Side-chain replacements in a nanobody directed at a yersiniabactin biosynthetic protein

The surface covered by the binder consisted of loops, short stretches of strand and part of a helix, and it combined acidic side chains with a largely nonpolar loop. It belonged to a yersiniabactin siderophore biosynthetic protein from Enterobacteriaceae, and the binder was a nanobody of 126 residues. All structures and effects described here were computed, and none was confirmed by experiment.

Target sequence: MGNLHVEGRIKEQINRAGEKIAAAEVESALLRLAEVQDCAVVAAPDTLLGERICAFIIAQQVPTDYQQLRQQLTRMGLSAWKIPDQIEFLDHWPLTAVGKIDKKRLTALAVDRYRHSAQ

Starting nanobody: QVQLVESGGGPVEAGGSLRLSCAASGRITSNTRMAWFRQAPGKEREFLSVLNWNGNLLSIADSVKGRFTMSRDPAKITVYLQMNGLKPEDTAVYYCAAFPRRGLLYGGGDSDEADWGQGTQVTVSS

Predicted starting complex, target first:
């Protein structure tokens, strides 16, 4: 086996403009923020990047300006190219019947909300 | 490792209510997620609900939404499942589970990374 990844347990690589980004690294940074109760970082399709980084966050209070979250990540030393391109807030995770996060639903939601935003 | 003990199961008539408890001890951290699952005979284990360490609801299955409520007593590290409007289809062994946050992303309470209680039987008569 070449460069082995354990699919289904820790596989969350995002190929953004030719760079492989570990979703877990971005998630770990987000989880250090007091307002973040939980998060999931997924890849969403992007016409320029191939894939963009989308962070879904469950928070106690939804901030009105998520630029503050990006600034906090920068201050923590997260490289600019690992800062989420898209940040979305959810009340609850969409889980499958076996208790896994439903990544198809998260990806679909990322696409839908991105189209509705005034990017 | 987390030790988990469920209680509160038993027979109940359709339309009735039960409150399950799961007493947790051992290595519990802010990274720990506490969840309820159930397994009816001959069926796969079904996810019901999950909380973060602070007791915030992270998800609940559509099949029980509006009828079941998960909560936590932070003073005792105990999680509860309040079950209302019980139906014969809710008959199952109910399991409490503890697992790291990443288990929701990949394994959903996969036995390799999860600690499980012994289970408590709920039997709903028609």
């Amino acid at each position: 086996m070449g460069n082995l990844h354990v699919e289904g347990r820790i596989k969350e690589q995002i190929n953004r403009a030719g760079e492989k980004i570990a979703a877990a690294e971005v998630e770990s940074a987000l989880l250090r923020l007091a307002e973040v109760q939980d998060c999931a970082v997924v890849a969403a399709p992007d016409t320029l990047l191939g894939e963009r980084i989308c962070a879904f966050i469950i928070a106690q209070q939804v901030p009105t300006d998520y630029q503050q979250l990006r600034q906090q990540l920068t201050r923590m030393g997260l490289s600019a190219w690992k800062i989420p391109d898209q940040i979305e807030f959810l009340d609850h995770w969409p889980l499958t019947a076996v208790g896994k996060i439903d990544k198809k639903r998260l990806t679909a939601l990322a696409v839908d909300r991105y189209r509705h935003s005034a990017q | 490792q987390v030790q988990l003990v469920e209680s509160g199961g038993g027979p109940v008539e359709a339309g009735g209510s039960l409150r399950l408890s799961c007493a947790a001890s051992g290595r519990i951290t802010s990274n720990t997620r506490m969840a309820w699952f159930r397994q009816a005979p001959g069926k796969e284990r079904e996810f019901l609900s999950v909380l973060n360490w602070n007791g915030n609801l992270l998800s609940i299955a559509d099949s029980v939404k509006g009828r079941f409520t998960m909560s936590r007593d932070p003073a005792k590290i105990t999680v509860y499942l309040q079950m209302n409007g019980l139906k014969p289809e809710d008959t199952a062994v109910y399991y409490c589970a503890a697992f790291p946050r990443r288990g929701l992303l990949y394994g959903g309470g996969d036995s390799d990374e999860a600690d499980w209680g012994q289970g408590t039987q709920v039997t709903v008569s028609s």

Residues are numbered sequentially along each chain, without an antibody numbering scheme. All three binding loops (CDR1 to CDR3) met the target at the start. Arg33 in CDR1 formed a salt bridge with target Asp38, CDR2 ran past target Gln37, His92 and Trp93, and Arg101 in CDR3 paired with target Glu27 and Asp38. Framework Phe47 rested on target Leu95 and Gly99. Each design was made from the running best and compared with it.

The first design, N56R/L104F, was predicted to bind better than the starting nanobody. In CDR2, Asn56 had hydrogen-bonded to target Gln37, whereas the longer arginine lay against target Ile58 and reached the backbone of Ala59 and Asp91. In CDR3, residue 104 moved its backbone hydrogen bond from target Ile101 to Lys100. The nanobody shifted, gaining bonds to target Gln37 and losing those from its Arg101 to target Glu27 and Cys39. Both replacements were carried forward.

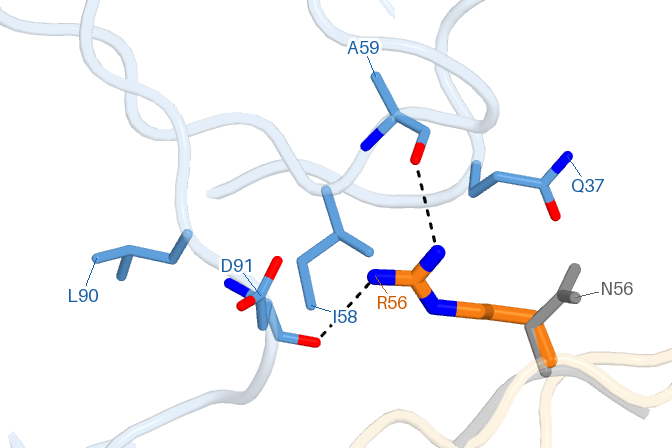
N56R beside target Gln37, Ile58, Ala59 and Asp91, with the old side chain gray, the new one orange and target residues blue. Dashes in these pictures mark polar contacts in a single prediction; the text follows the consensus of the predictions, so the two can differ.

With S59R/F104I/Y106R, predicted affinity was far lower. Ser59 in CDR2 had bonded to the backbone of target Trp93, while in CDR3 Phe104 had bonded to target Lys100 and Tyr106 to target Asp38. The variant could not be placed reliably. Two added arginines may have been hard to accommodate, but no single replacement could be blamed.

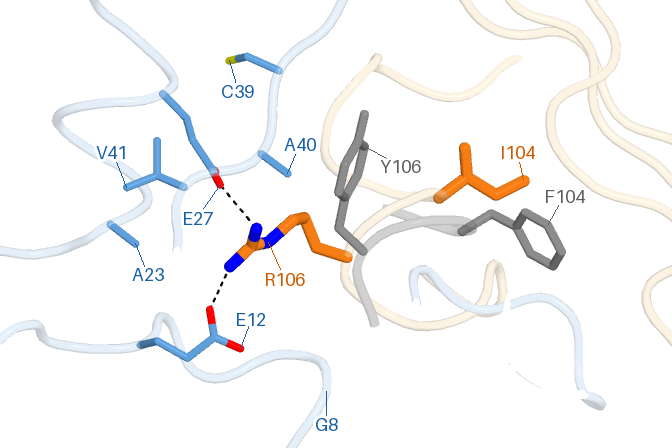
Y106R and F104I, with target residues including Glu12, Glu27 and Cys39.

N52Q/L58H/G107Y was expected to be a much weaker binder. In CDR2, Asn52 had hydrogen-bonded to target Gln37, and Leu58 had lain against target Asp38 and Ile58 while pairing its backbone with target Trp93. Gly107 in CDR3 had only grazed the target. No dependable complex emerged, perhaps because histidine suited the leucine's site poorly or the larger residues lacked room.

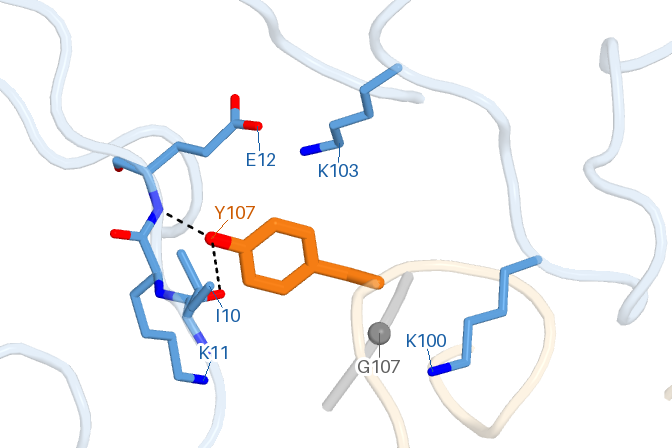
G107Y with target Ile10, Lys11, Glu12, Lys100 and Lys103.

The modelled interface deteriorated with R33Y/R56N/S111G. Tyr33 made a hydrogen bond to target Asp38 in place of the salt bridge, and Asn56 settled against target Gln37, giving up the arginine's backbone bonds. CDR3 residue 111 had no lasting contact in either form. The nanobody shifted, restoring the salt bridges of its Arg101 but loosening CDR2 from target Gln37 and Ile58. The CDR2 losses may have outweighed that gain.

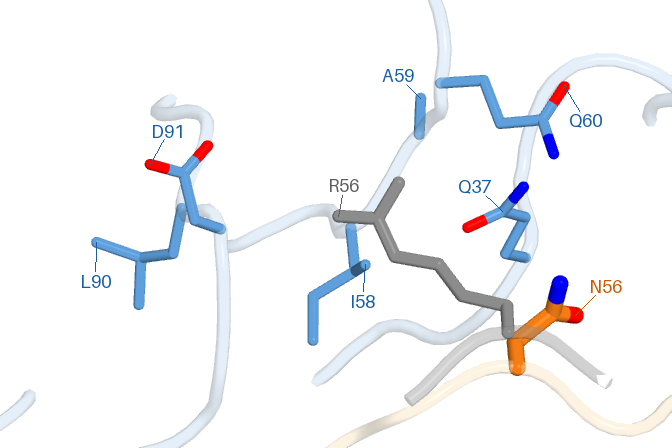
R56N with target Gln37, Ile58, Ala59 and Asp91.

S59T alone was predicted to bind far worse. The binder's serine had bonded to the backbone of target Trp93 and sat against Leu95, and with threonine the binding arrangement became uncertain. Threonine keeps the hydroxyl and adds only a methyl group, so the result suggested little tolerance for branching here.

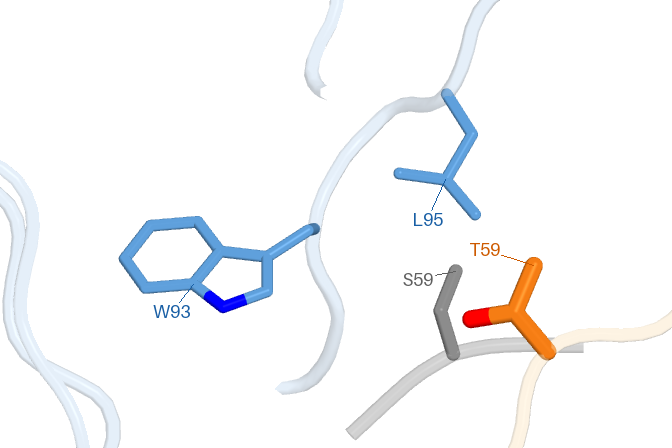
S59T beside target Trp93 and Leu95.

L105A, in CDR3, improved the modelled interface and entered the running best. Leu105 had leaned on target Ile101 and paired with its backbone, whereas alanine only brushed target Lys100 and Ile101. Binder Tyr106 lost its bond to target Asp38, but binder Arg101 regained salt bridges to target Glu27 and Asp38 and a bond to the Cys39 backbone. Removing bulk probably let the loop settle with its arginine against the acidic patch.

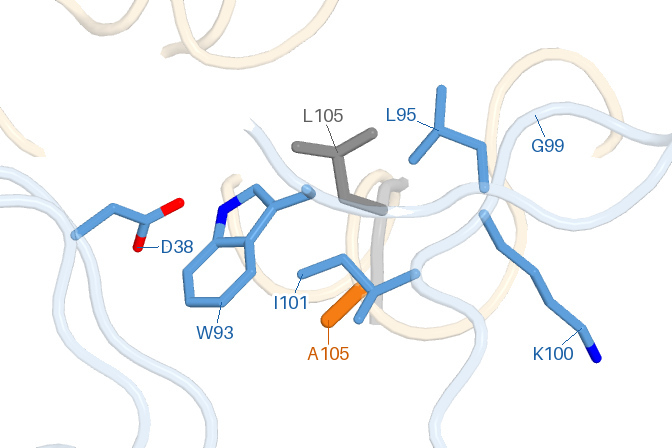
L105A with target Asp38, Trp93, Leu95, Lys100 and Ile101.

When R56N was tried by itself, predicted affinity was far lower. Binder Arg56 had stretched across target Gln37 and Ile58 to the backbone of Asp91, and the asparagine variant had no trustworthy placement. This design isolated the value of the arginine, which probably lay in its reach.

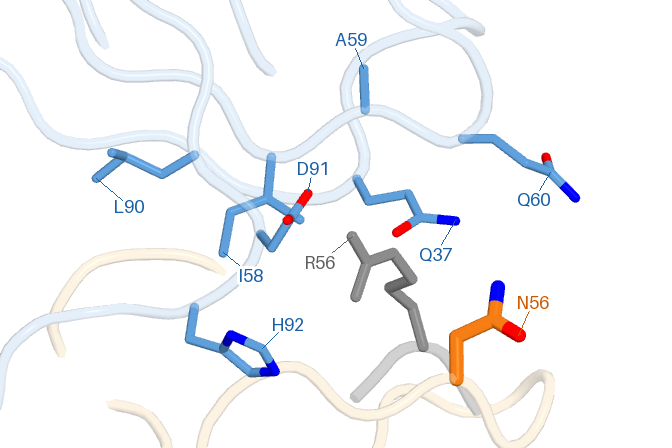
R56N among target Gln37, Ile58, Asp91 and His92.

R33Y/Y106S/A114Y was expected to be a stronger binder and became the running best. Tyr33 exchanged the salt bridge with target Asp38 for a hydrogen bond and close packing. In CDR3, Ser106 largely gave up the tyrosine's contact with target Glu12, and Tyr114 came within light touch of target Gly99 and Lys100, which alanine had not. Binder Phe104 and Asp110 also gained contacts with target Lys100. The benefit could not be assigned to one replacement.

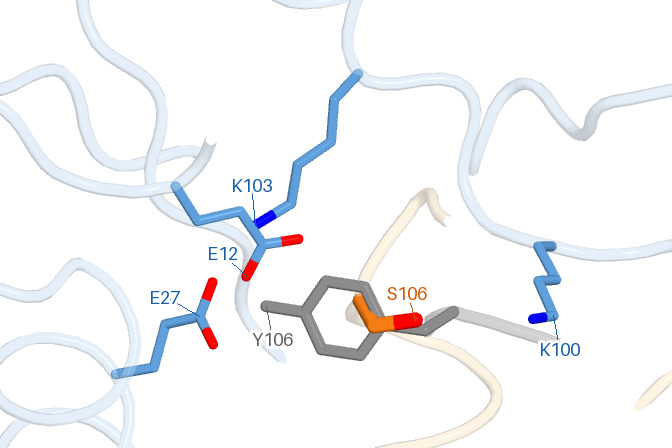
Y106S with target Glu12, Glu27, Lys100 and Lys103.

R101V/A105E/E113D, all in CDR3, made the modelled interface deteriorate sharply. Arg101 had engaged target Glu27, Leu31, Asp38 and Cys39, Ala105 had made a backbone bond to target Lys103, and Glu113 had lacked a steady partner. The new contacts could not be established. Removing a positive charge and adding a negative one near an acidic patch was a plausible cause.

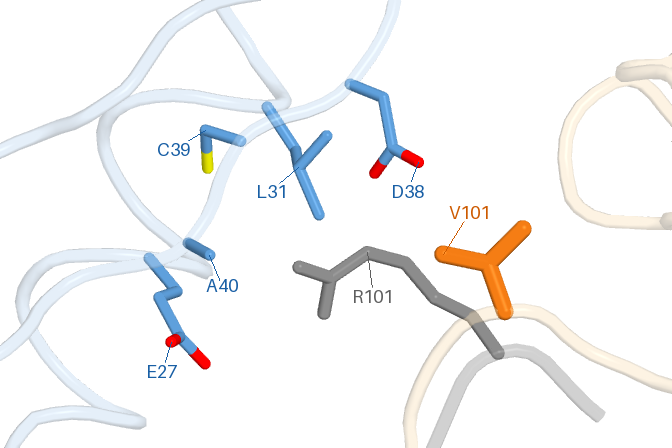
R101V with target Glu27, Leu31, Asp38 and Cys39.

R102A left predicted affinity about the same and was not retained. Neither arginine nor alanine at this CDR3 position held a persistent contact with the target, so this charge appeared dispensable.

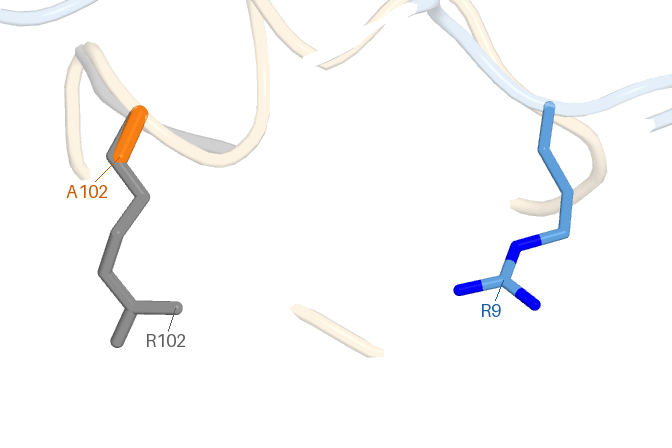
R102A with target Arg9.

L57I/A105K was predicted to bind about as well as the running best, which stayed in place. In CDR2, Leu57 had rested on target His92, which isoleucine only skimmed. Lys105 lost the alanine's backbone bond to target Lys103 and approached target Glu27 without forming a salt bridge. Binder Phe104 also came off target Lys100. These contacts seemed to matter little, unless opposing effects cancelled.

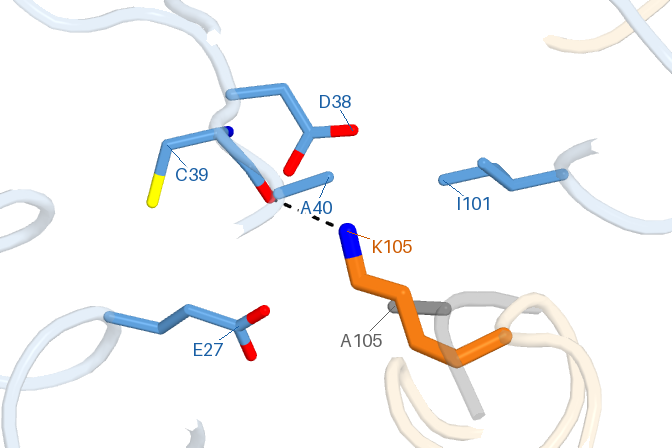
A105K with target Glu27, Asp38, Ala40 and Ile101.

For N54F/S59Q, both in CDR2, predicted affinity was much lower. Asn54 had lightly touched target Gln37, and phenylalanine found no stable partner. Gln59 kept the serine's contacts with target Trp93 and Leu95 and added His92, while binder Leu58 moved from target Ile58 toward Trp93. With further contacts gained elsewhere, these changes did not explain so large a loss.

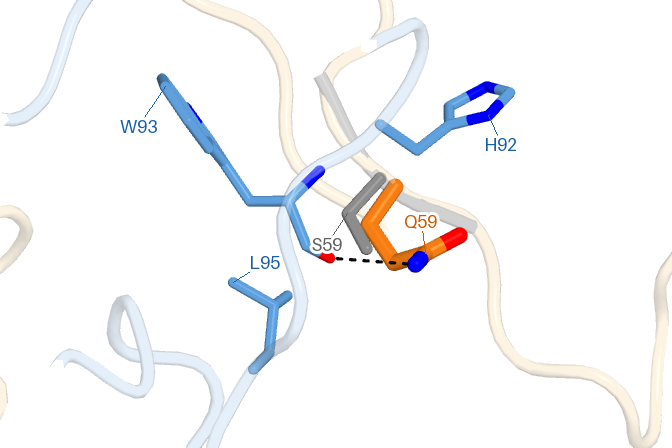
S59Q beside target His92, Trp93 and Leu95.

G103A/D110G, in CDR3, was predicted to bind better, and both replacements were kept. As before, residue 103 grazed target Lys100 and residue 110 bonded to it through the backbone. The gains lay elsewhere, with framework Phe37 meeting target Gly99 and the backbone of binder Gly107 bonding to target Glu12. Glycine allows backbone shapes that other residues resist, so relocating one may have helped the loop fit.

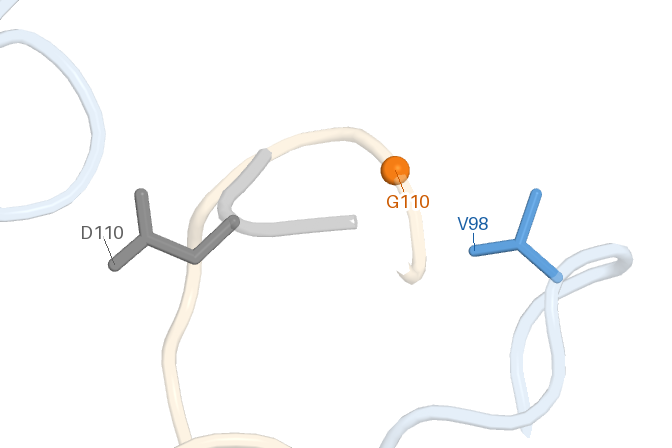
D110G near target Val98, with the earlier binder superimposed on the new arrangement.

The modelled interface improved with F99I, which was carried forward. Phe99 in CDR3 had made no lasting contact, and isoleucine only just reached target Gly99. Binder Phe37 moved from target Gly99 to Val98, binder Tyr114 bonded to that valine's backbone, and binder Leu58 gained contact with target Trp93. CDR3 lost contacts from Phe104 to target Lys100 and from Gly107 to target Glu12. The smaller side chain probably acted indirectly, by letting nearby residues fit more closely.

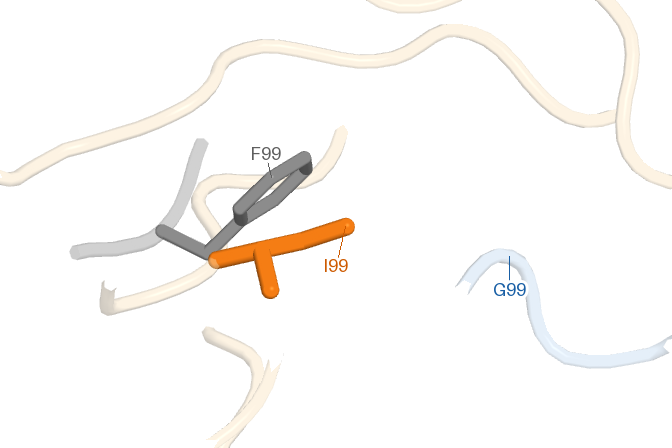
F99I beside target Gly99.

S59D was expected to give a weaker binder. Aspartate still lay against target Leu95 but lost the serine's hydrogen bond to the backbone of target Trp93, possibly because a carboxylate cannot donate one. Binder Asn52 also lost a bond to target Gln37, and new contacts from binder Trp53 and Arg56 evidently did not compensate.

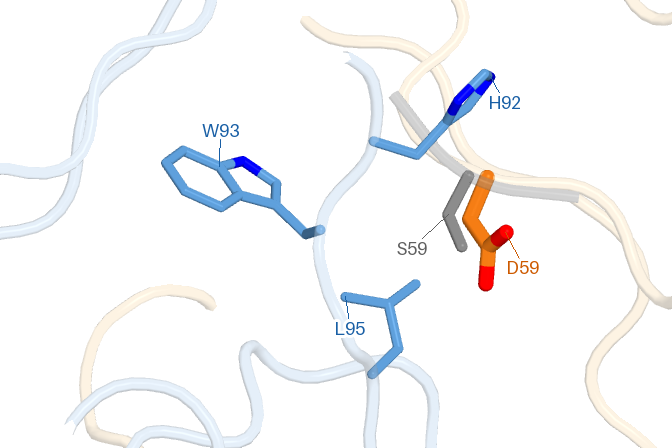
S59D with target His92, Trp93 and Leu95.

N52R/A103S/Y114T was predicted to bind much worse. Arg52 kept the bond to the backbone of target Gln37 and touched Asp38, but lost the asparagine's bond to the Gln37 side chain. Ser103, like alanine, hardly met the target. Thr114 gave up the tyrosine's hold on target Val98 and Lys100, and binder Gly108 and Gly110 lost their bonds to that lysine. Loosening in either CDR2 or CDR3 could have been responsible.

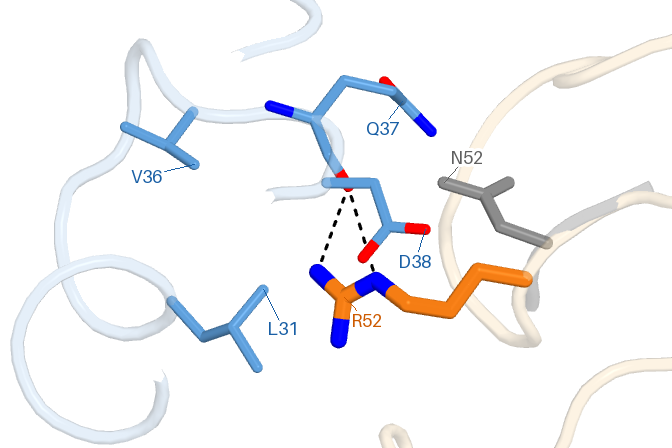
N52R with target Leu31, Val36, Gln37 and Asp38.

With R101P, the modelled interface deteriorated severely. The binder's arginine had bridged target Glu27 and Asp38, lain on Leu31 and bonded to the Cys39 backbone, and the proline variant yielded no reliable complex. Proline has neither the charge nor the hydrogen-bond donors, and it may also have distorted CDR3.

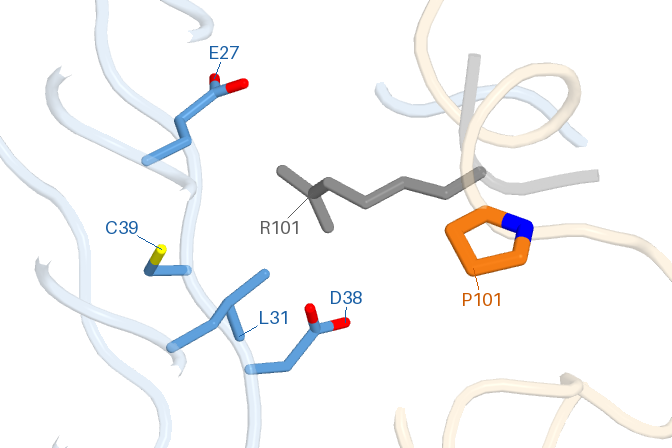
R101P with target Glu27, Leu31, Asp38 and Cys39.

The best design overall was the one completed by F99I. It carried R33Y/N56R/F99I/G103A/L104F/L105A/Y106S/D110G/A114Y, had a confidently modelled interface and was predicted to bind far better than the starting nanobody.

Final sequence: QVQLVESGGGPVEAGGSLRLSCAASGRITSNTYMAWFRQAPGKEREFLSVLNWNGRLLSIADSVKGRFTMSRDPAKITVYLQMNGLKPEDTAVYYCAAIPRRAFASGGGGSDEYDWGQGTQVTVSS

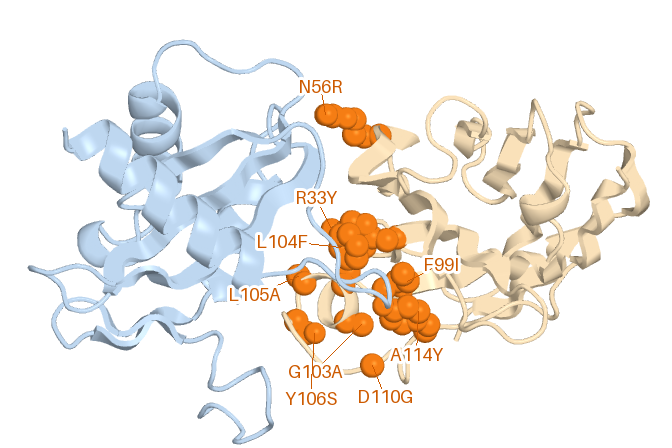
The whole final complex, with the target pale blue, the binder pale orange and side chains that differ from the start as orange spheres.

Taken together, the predictions favored a binder that held three parts of this surface. At the acidic patch of target Glu27 and Asp38, they favored a long, positively charged arginine at binder position 101, accompanied in the best design by Tyr33. Along target Gln37, Ile58 and Asp91 to Trp93, they favored arginine at binder position 56, long enough to reach the target backbone, and a small, unbranched hydrogen-bond donor, serine, at 59. Polar Asn52 and nonpolar Leu58 completed this CDR2 contact, although neither was tested alone.

The target loop from Leu95 to Ile101 was covered by the binder's aromatic Phe37, Phe47, Phe104 and Tyr114, with backbone hydrogen bonds from CDR3 to target Lys100 and Ile101. In CDR3 the predictions favored less bulk at two positions, with alanine over leucine at 105 and isoleucine over phenylalanine at 99. They disfavored shortening binder Arg56 to asparagine, and they went against every design that replaced binder Arg101 or Ser59, even when the serine became a residue as similar as threonine.